# Reshaping an Antibody Fv Against a Rhodospirillales Cation Diffusion Facilitator

The target is a cation diffusion facilitator family transporter from Rhodospirillales, possibly shown here as a single domain. Its sequence is: MRSLGVLMDRELPDSERKRVREVVLSHPEARGLHDLRTRSTGTGEHIEFHLELDPDLTLARAHDITDDIEQHLRAAFPTAEFTIHQEPAGLEDERLDHRLRR

The binder is an antibody Fv, a heavy chain (HC) paired with a light chain (LC). The starting design is: VH: QVQLVQSGGGLVQPGGSLRVSCAASGFSLSYLAMDWVRQAPGKGFEWVGRSTNFTTSPTTEYAASVRGRFTISRHTSEDLLYLELNTVKTEDTAVYFCARALFGDSDDRNYHPYLEIWGQGTMVTVSS VL: DIQMTQSPSSVSASVGDRVIITCRASQGIGSVLAWYQQKPGRAPRLLIYDASNLESGVPSRFSGRGSGTEFTLTINSLQPEDFATYYCQQGYGNTFTFGGGTKVEIK

Predicted structure:
Amino acid sequence: MRSLGVLMDRELPDSERKRVREVVLSHPEARGLHDLRTRSTGTGEHIEFHLELDPDLTLARAHDITDDIEQHLRAAFPTAEFTIHQEPAGLEDERLDHRLRR
Amino acid sequence: QVQLVQSGGGLVQPGGSLRVSCAASGFSLSYLAMDWVRQAPGKGFEWVGRSTNFTTSPTTEYAASVRGRFTISRHTSEDLLYLELNTVKTEDTAVYFCARALFGDSDDRNYHPYLEIWGQGTMVTVSS
Amino acid sequence: DIQMTQSPSSVSASVGDRVIITCRASQGIGSVLAWYQQKPGRAPRLLIYDASNLESGVPSRFSGRGSGTEFTLTINSLQPEDFATYYCQQGYGNTFTFGGGTKVEIK
């Protein structure tokens, strides 16, 4: 049994996790998001996830998109720290991704 | 409370112009995709367009039925979303809703915007 | 665009009845489907997303099933507040498309 008054490090509520997805996936180049891990601390939040991007993007373009998304996340969660892992989209769903690109 | 409050609308003649407004309350629209959908009398819903506020992508997208005639814009410091209807036709008669997008719980899908928060709707009537 | 066909267009039911609404897509859409409830003069309310996930605050008597091209919304034990029009919506393609609606009326 947990006391609500003493728990500091836990996942953000489902509504806040949905807000993270909404900010990230609102970017048209964000192909997907997975392994979202969130923690609420006494002073803020830690938000970590994998951002799926088109594997044919240049490194510079991928960086610019990620920075753009992170700026929006910082505005939405001003006390949070972010760890964003870039990944190529479509590795797990190669056949589906091929049909969707057509 | 999180809500979208709409204003504007009314009667407009074919070929005319009209603005519908949508105000976000309890959240900032500057971080989120926002959508416009419409419901013609006796019909279902039709997606009209989407607005984002990213610098690395186009900020608007439109359904083919309205592209070139409608414009979506934002006043981000006021948390306002606009739909400007230009060169209107009688088939544009509908209730217009603004909505905040929700992307599903699937971490690997970027095709799944649903509409979680809706404005109350604004009637636009195009008639002479 | 992907066409969404709902059936039936209307159903008359009594409080306590089980109501089933079907939505069919013109091509495969995976699980990318939502269900909305709309009462007259009101904005729609999201009930179910990703075909089967219940939105927060929606009663558990609502459930969704399906994938690919055929989807159902089930209301287990209809309540007075459930008399409304229900719409499905897909977001798989380049645009959202909606079903034509199913009106649930009191018998």

Transporters of this family move divalent metal ions across membranes. Residues are numbered sequentially along each chain as shown, not by an antibody scheme. Every structure and outcome below is a model-based prediction, and none has been tested by experiment.

The target's site combines helices with a neighboring strand and loops. Apolar patches (Val23, Leu25, Ile65, Ile69, Ala75, Ala76) lie among acids (Glu22, Asp64, Asp68) and bases (Lys18, Arg21, Arg31, Arg61), with His27 and His72 close by. In the starting model, the binder meets this surface mostly through its heavy chain. HC Tyr31, Leu32 and Ala33 in CDR-H1 lie over Ala75, Ala76, Glu22, Val23 and Ser26. CDR-H2, residues 53 to 57, reaches His27, Pro28, Asp68 and His72. CDR-H3 runs along Arg21, Leu25, Arg31 and His34. The light chain adds a salt bridge from LC Glu55 to target Lys18.

Each step is compared with the template, meaning the best design so far.

## Step 1: HC T55K

This mutation replaces a small polar residue in CDR-H2 with a long, positively charged one. The variant outperforms the starting design in silico. HC Thr55 hydrogen-bonds to target Asp68 through both its backbone and its side chain. Lys55 keeps the backbone bond and lies against Asp68, while the modelled pose shifts and CDR-H3 gives up hydrogen bonds to His34 and Arg31. A likely reason for the gain is that a positive charge suits the acidic Asp68. T55K joins the template.

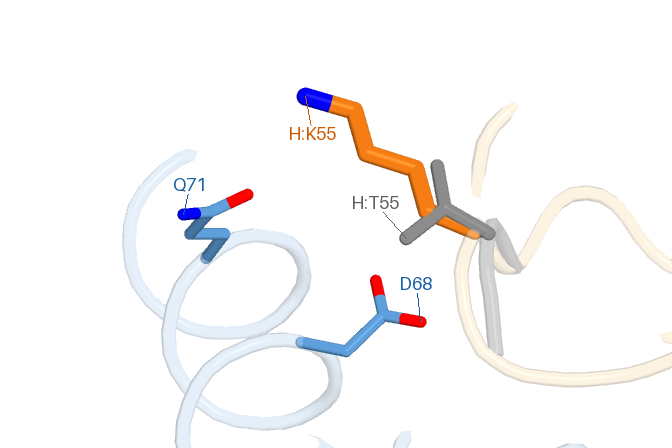
HC T55K beside target Asp68 and Gln71, with the old side chain in gray, the new one in orange and the target in blue. In every panel, a dashed line is a polar contact in that particular model; some don't hold up in repeat predictions, and the text doesn't count them.

## Step 2: HC L32K with HC D105N

The first mutation puts a charge on an apolar CDR-H1 position; the second neutralizes an acid in CDR-H3. Together they are predicted to diminish binding severely, and the model no longer places the binder reliably. In the template, HC Leu32 rests against target Glu22, and HC Asp105 makes only marginal contact with Arg21. Lysine might have been expected to welcome Glu22, so the loss suggests that the apolar character of Leu32 matters more. The pair does not show which mutation is responsible. The template stands.

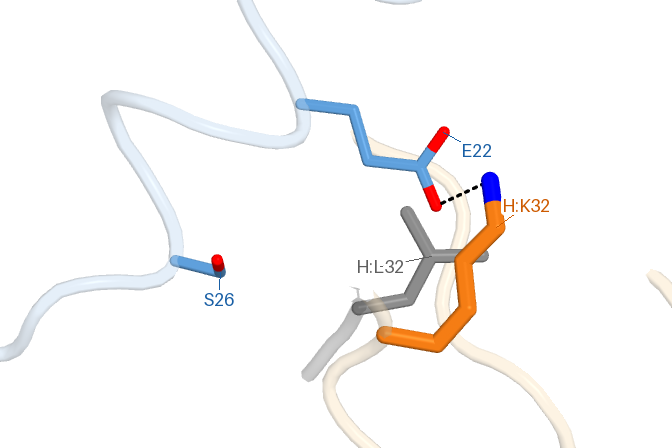
HC L32K beside target Glu22 and Ser26.

## Step 3: HC S57Q with LC Y92F

Here a small CDR-H2 serine becomes a longer glutamine, and a light-chain tyrosine loses its hydroxyl. The double mutant underperforms by a wide margin in silico, again without a dependable pose. HC Ser57 sits against target Pro28, whereas LC Tyr92 has no steady contact with the target. Glutamine's extra bulk may crowd the spot beside Pro28, but the two mutations are not separated. The template is unchanged.

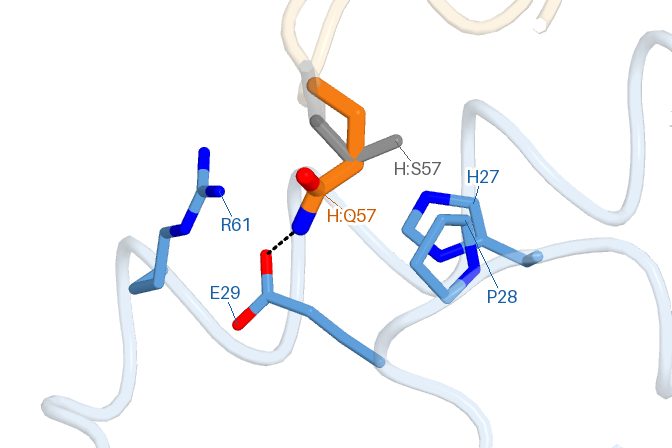
HC S57Q beside target His27, Pro28, Glu29 and Arg61.

## Step 4: HC A33Q with HC T56M

One mutation enlarges a CDR-H1 alanine, and the other trades a CDR-H2 hydroxyl for a flexible apolar chain. The combination is predicted to diminish binding greatly, and the modelled complex loses its defined arrangement. HC Ala33 lies on target Ser26 and bonds to it through its backbone. HC Thr56 does more: its side chain hydrogen-bonds to His27 and Asp68, its backbone bonds to Arg61 and Asp68, and it nestles against Asp64, Ile65 and Asp68. Methionine cannot replace those side-chain hydrogen bonds, which may explain part of the damage. Neither mutation is carried forward.

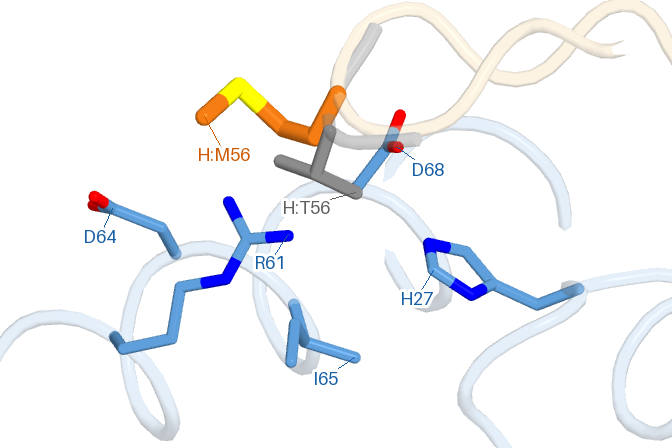
HC T56M beside target His27, Arg61, Asp64, Ile65 and Asp68.

## Step 5: HC T56S

This mutation acts alone, removing one methyl group while keeping the hydroxyl. The variant underperforms the template in silico, though less drastically than the preceding pairs. Ser56 retains every hydrogen bond of Thr56, to target His27, Arg61 and Asp68, but no longer lies against Asp64 and Ile65. The missing methyl is the probable cause, since contact is lost while the polar bonds survive. Threonine stays.

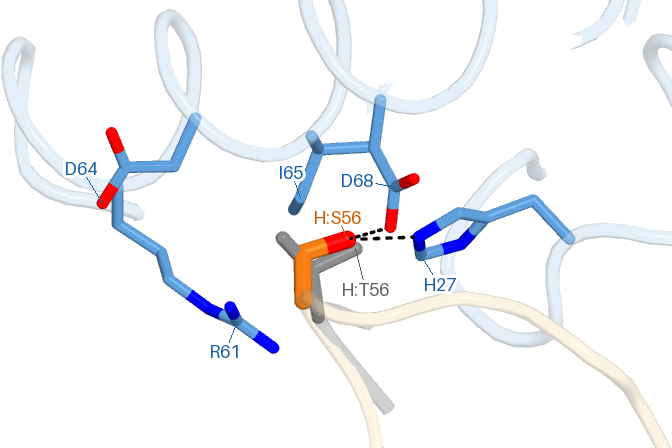
HC T56S beside target His27, Arg61, Asp64, Ile65 and Asp68.

## Step 6: HC G104R with LC Y49R

Both mutations introduce arginine, one in CDR-H3 and one in the light-chain framework. The result is a large predicted loss of binding and no trustworthy pose. HC Gly104 hydrogen-bonds through its backbone to target Arg21, while LC Tyr49 lies against Lys18 and bonds to it. Each new arginine would therefore sit near a basic target residue, and repulsion between like charges is a plausible explanation. The blame cannot be divided between them. The template remains as it was.

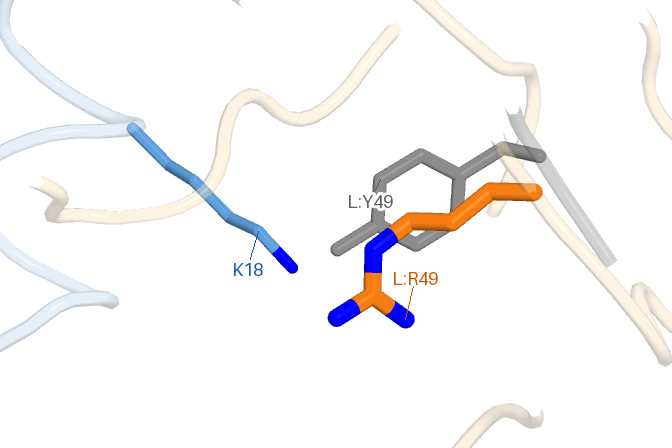
LC Y49R beside target Lys18, with the variant laid onto the earlier design's pose.

## Step 7: HC S30T with HC D108R

The first mutation adds a methyl in CDR-H1; the second reverses a charge in CDR-H3. This pair is predicted to boost binding relative to the template. The contacts offer little explanation. HC Ser30 grazes target His72, and Thr30 has no steady contact at all. HC Asp108 touches nothing consistently, while Arg108 just reaches Arg31 and Gly32. The pose also shifts, so the benefit may come from the overall arrangement rather than from either new side chain. Both mutations enter the template, alongside T55K.

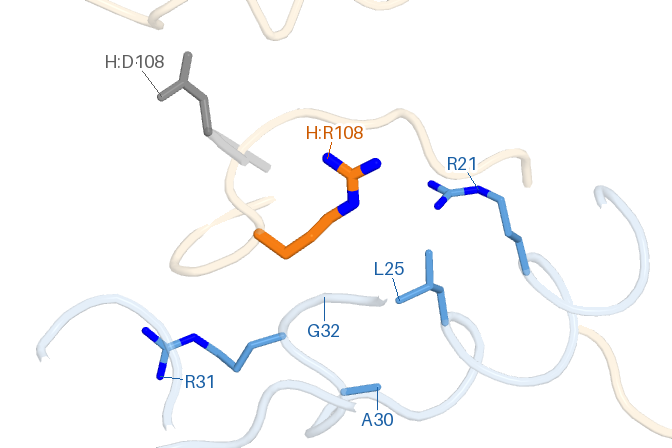
HC D108R beside target Arg21, Leu25, Ala30, Arg31 and Gly32, with the old binder laid onto the new pose.

## Step 8: HC L32H with HC F54Y

These mutations alter two apolar side chains, one in CDR-H1 and one in CDR-H2. Together they underperform badly in silico, and the predicted complex is no longer well defined. HC Leu32 covers target Glu22 and Val23. HC Phe54 is a broad anchor, touching Ser26, His27, Asp68, Ile69 and His72. Both replacements bring polarity to places occupied by purely apolar groups, which may disfavor the fit. Which of the two does the harm is left open. The template keeps Leu32 and Phe54.

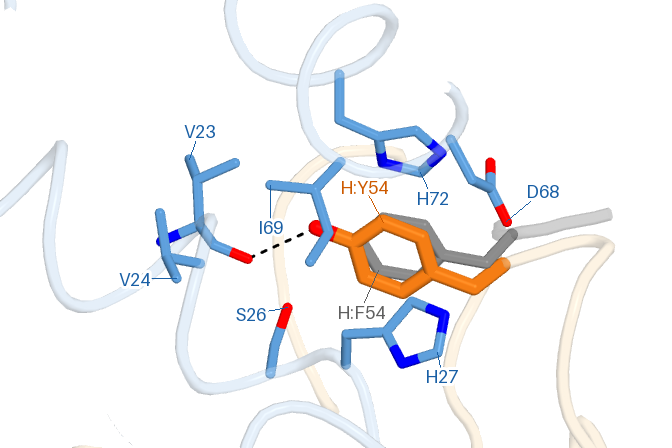
HC F54Y beside target Val23, Val24, Ser26, His27, Asp68, Ile69 and His72.

## Step 9: HC Y31H with HC Y111D

Two tyrosines change here: one becomes a smaller aromatic in CDR-H1, the other an acid in CDR-H3. The double mutant outperforms the template in silico. HC His31 still lies against target Val23, His72 and Ala76, leaves Ala75, and gains a hydrogen bond to His72. HC Tyr111, by contrast, gives up a hydrogen bond to the backbone of Ala30, and Asp111 makes no steady contact. Elsewhere, with a shift in pose, HC Thr52 settles against Pro28. The new polar link to His72 may contribute to the gain, but the pair leaves the credit shared. Both mutations are carried forward.

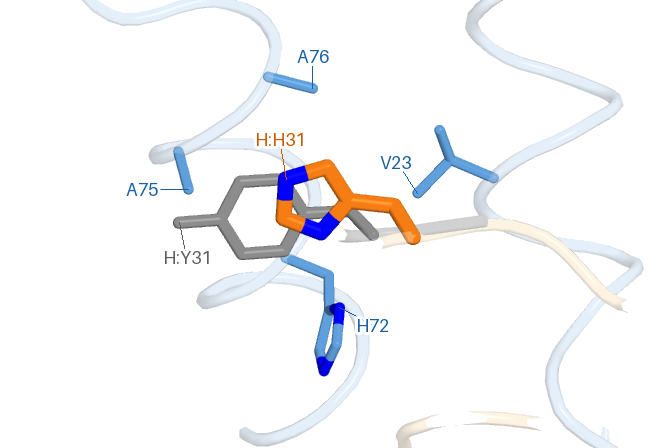
HC Y31H beside target Val23, His72, Ala75 and Ala76.

## Step 10: HC T30I with HC D105E

One mutation makes a CDR-H1 residue more apolar, and the other lengthens a CDR-H3 acid without changing its charge. Predicted binding is essentially level with the template. Before and after, HC residue 30 only skims target His72, and residue 105 only skims Arg21. Positions with so little contact probably have little influence, at least for changes this mild. The template stays put.

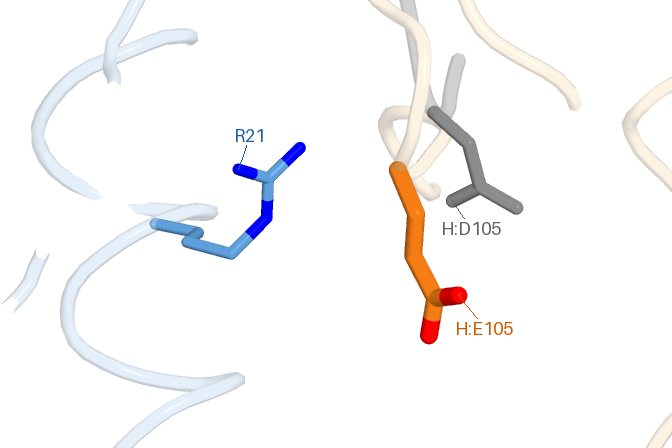
HC D105E beside target Arg21.

## Step 11: HC F103L

This single mutation swaps an aromatic ring in CDR-H3 for a branched aliphatic chain. It is predicted to diminish binding. HC Phe103 rests on target Leu25 and Ser26; Leu103 keeps both and adds Glu22. HC Arg100 even gains a salt bridge with Glu22, although HC Asp107 loses its contact with His34. The contact list alone would not foretell a loss, so the aromatic ring itself may be what this spot favors. Phe103 is retained.

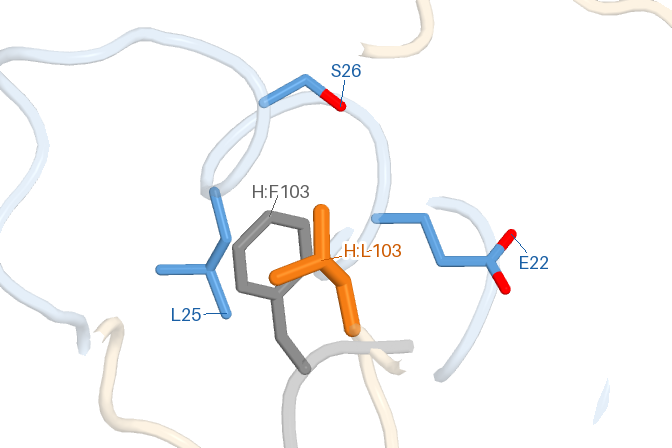
HC F103L beside target Glu22, Leu25 and Ser26.

## Step 12: HC F54P with HC S106Y

A CDR-H2 aromatic becomes a compact proline, while a small CDR-H3 serine becomes a bulky tyrosine. The pair falls far below the template in silico, with no reliable pose. HC Phe54 spans target Ser26, His27, Asp68, Ile69 and His72, and HC Ser106 bonds to Arg21 through its backbone. Proline has too little surface to replace the phenylalanine ring, a likely contributor, though S106Y may also do harm. Neither mutation is adopted.

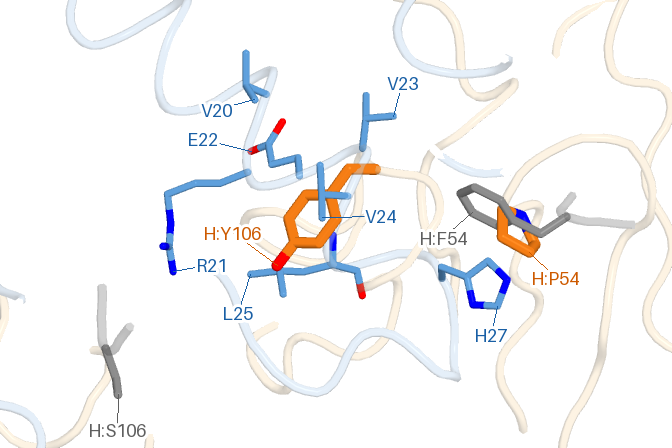
HC F54P and HC S106Y beside target Val20, Arg21, Glu22, Val23, Val24, Leu25 and His27, with the variant laid onto the earlier design's pose.

## Step 13: HC N53P with HC T56S

T56S returns, now on a newer template and joined by a proline at its CDR-H2 neighbor. The double mutant performs about as well as the template in silico. HC Pro53 preserves both the contact with target His72 and the backbone hydrogen bond to it. Ser56 keeps its hydrogen bonds but loses Ile65. HC Ser57 gains a hydrogen bond to Glu29, while HC Lys55 loses its side-chain contacts with Asp68 and Gln71. These gains and losses may offset one another. T56S alone scored worse earlier, but both the partner and the template differ here. The template does not change.

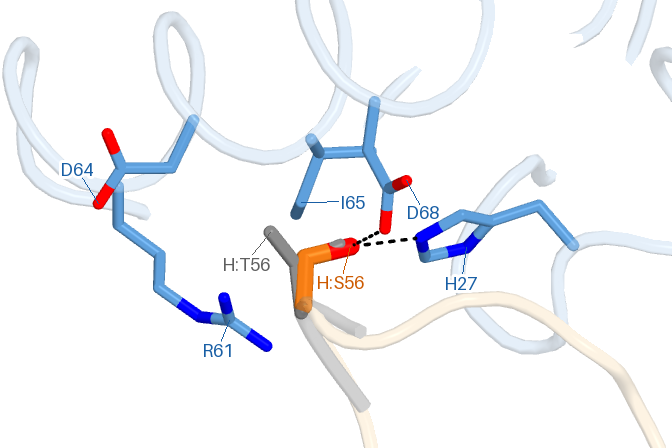
HC T56S beside target His27, Arg61, Asp64, Ile65 and Asp68.

## Step 14: HC E116Y

This mutation replaces an acid at the end of CDR-H3 with a neutral aromatic. Predicted binding is about equal to the template's. HC Glu116 forms a salt bridge with target Lys18 but also sits near the like-charged Glu22. Tyr116 lies against Lys18 and hydrogen-bonds to Glu22, and two HC arginines gain contacts: Arg100 with Glu22, and Arg109 with the backbone of Leu25. Easing one repulsion while losing one attraction could account for the balance. Glu116 stays.

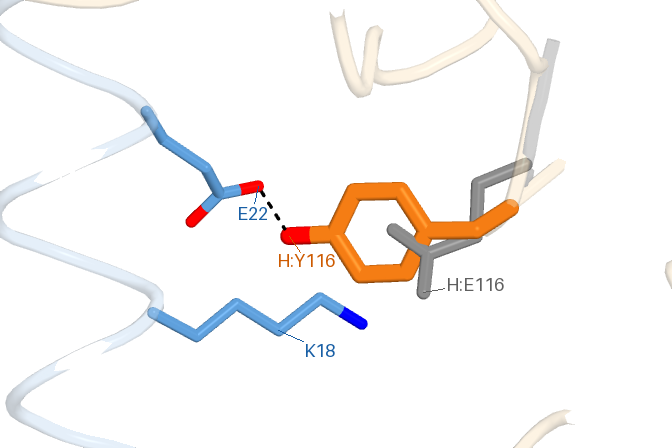
HC E116Y beside target Lys18 and Glu22.

## Step 15: HC D105N with HC R108W

D105N reappears, this time beside a change from a charged to a large aromatic residue, both in CDR-H3. The pair matches the template in silico, with no meaningful difference. HC residue 105 remains in marginal contact with target Arg21. Arg108 lightly touches Arg31, Gly32, Glu52 and Gly90, whereas Trp108 sits firmly against Glu52. The pose shifts, and HC Asp107 loses its contact with His34, which may cancel that gain. Because D105N is tolerated here, L32K becomes the likelier culprit in their earlier pairing, though the templates differ. Arg108 and Asp105 remain.

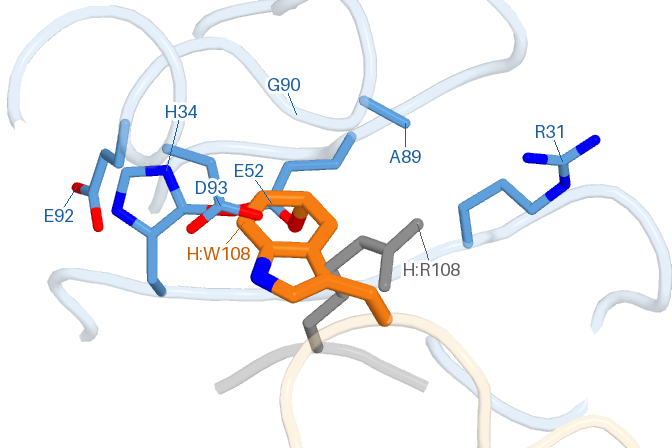
HC R108W beside target Arg31, His34, Glu52, Ala89, Gly90, Glu92 and Asp93.

## Step 16: HC N53L with HC L102K

One mutation turns a polar CDR-H2 residue apolar; the other gives an apolar CDR-H3 residue a positive charge. The combination is predicted to diminish binding severely, and the model cannot settle on a pose. HC Asn53 lies on target His72 and bonds to it through its backbone, while HC Leu102 lightly touches Lys18. A lysine at 102 would bring like charges together, a reasonable but unisolated explanation. The template holds.

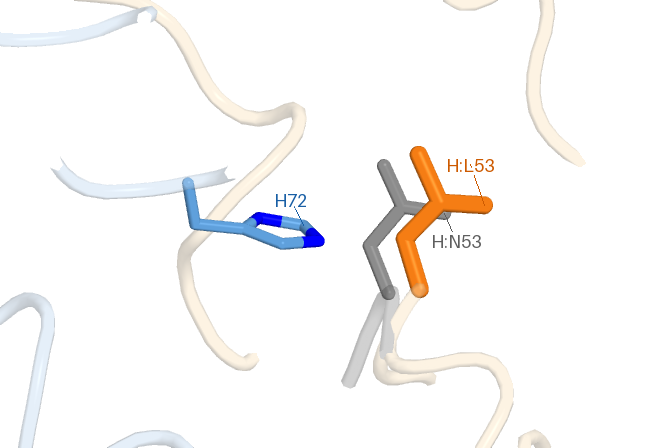
HC N53L beside target His72.

## Step 17: HC H31I with HC F103T

Both mutations replace an aromatic residue with a branched, non-aromatic one. The pair underperforms drastically in silico, without a dependable pose. HC His31 touches target Val23, His72 and Ala76 and hydrogen-bonds to His72; HC Phe103 covers Leu25 and Ser26. Losing two aromatic rings at once probably hurts, in keeping with the milder loss from F103L alone. The share due to each mutation is unknown. His31 and Phe103 stay.

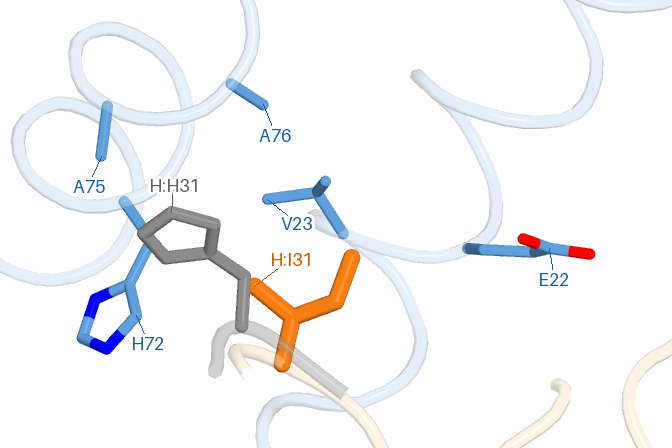
HC H31I beside target Glu22, Val23, His72, Ala75 and Ala76.

## Step 18: HC T56I with HC S106I

Two small hydroxyl residues become isoleucine, one in CDR-H2 and one in CDR-H3. Predicted binding drops far below the template's, even though many contacts survive in a shifted pose. HC Ile56 keeps its backbone hydrogen bonds to target Arg61 and Asp68 and its contacts with Asp64, Ile65 and Asp68, but loses the side-chain bonds to His27 and Asp68. HC Ile106 keeps its backbone bond to Arg21. HC Ser57 gains Glu29, while Lys55 loses Asp68 and Gln71 as side-chain partners. The missing hydroxyl at 56 is a likely factor, though S106I may share the blame. The template is kept.

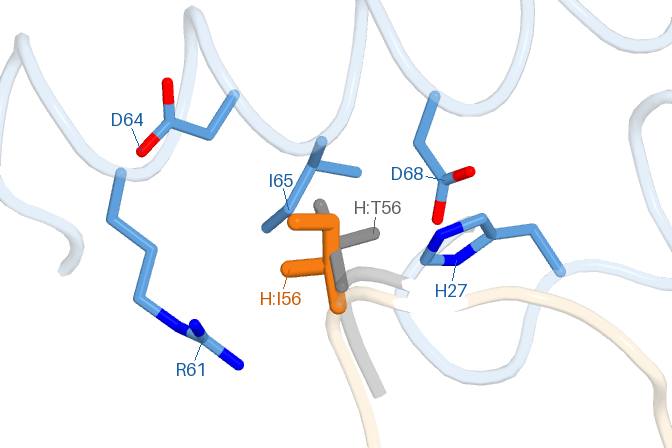
HC T56I beside target His27, Arg61, Asp64, Ile65 and Asp68.

## The final design

The best design is the template from step 9, carrying HC S30T, Y31H, T55K, D108R and Y111D. It is predicted to bind far better than the starting design, and its modelled interface is well defined. Its sequence is: VH: QVQLVQSGGGLVQPGGSLRVSCAASGFSLTHLAMDWVRQAPGKGFEWVGRSTNFKTSPTTEYAASVRGRFTISRHTSEDLLYLELNTVKTEDTAVYFCARALFGDSDRRNDHPYLEIWGQGTMVTVSS VL: DIQMTQSPSSVSASVGDRVIITCRASQGIGSVLAWYQQKPGRAPRLLIYDASNLESGVPSRFSGRGSGTEFTLTINSLQPEDFATYYCQQGYGNTFTFGGGTKVEIK

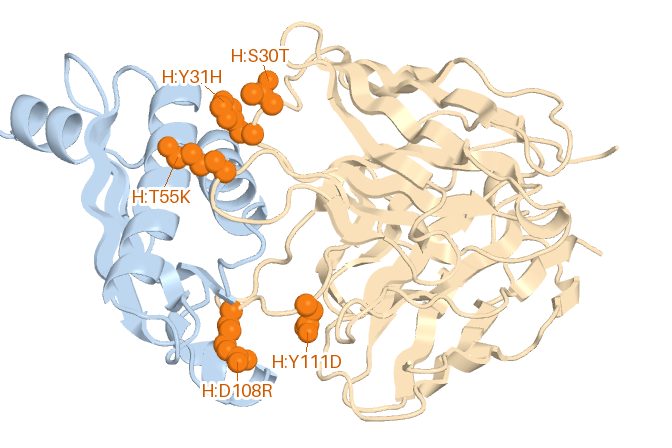
The whole final complex, with the target in pale blue, the binder in pale orange and the side chains that differ from the start as orange spheres.

## What this target wants from a binder

The predictions favor a heavy-chain-led interface with apolar anchors and well-placed polar groups. HC Phe103, over target Leu25 and Ser26, should stay aromatic: leucine alone is worse, and threonine appears in a far worse pair. HC Phe54 and Leu32 also look best left apolar and full-sized, although every test of them came in combination.

HC 56 wants a hydroxyl for His27 and Asp68, preferably with threonine's methyl. Serine is worse alone and neutral beside N53P, while the pairs containing methionine or isoleucine fail badly in silico. Next to it, HC 55 favors a lysine facing Asp68. At HC 31, histidine can both touch and hydrogen-bond to His72, but its benefit was never separated from Y111D.

The predictions advise caution about adding positive charge near Lys18 and Arg21, or bulk at HC 33, 57 and 106, though these warnings all rest on paired mutations. HC 30, 105 and 108 appear more forgiving and offer room for variation. HC 116 accepts either glutamate or tyrosine, since each finds a way to engage Lys18.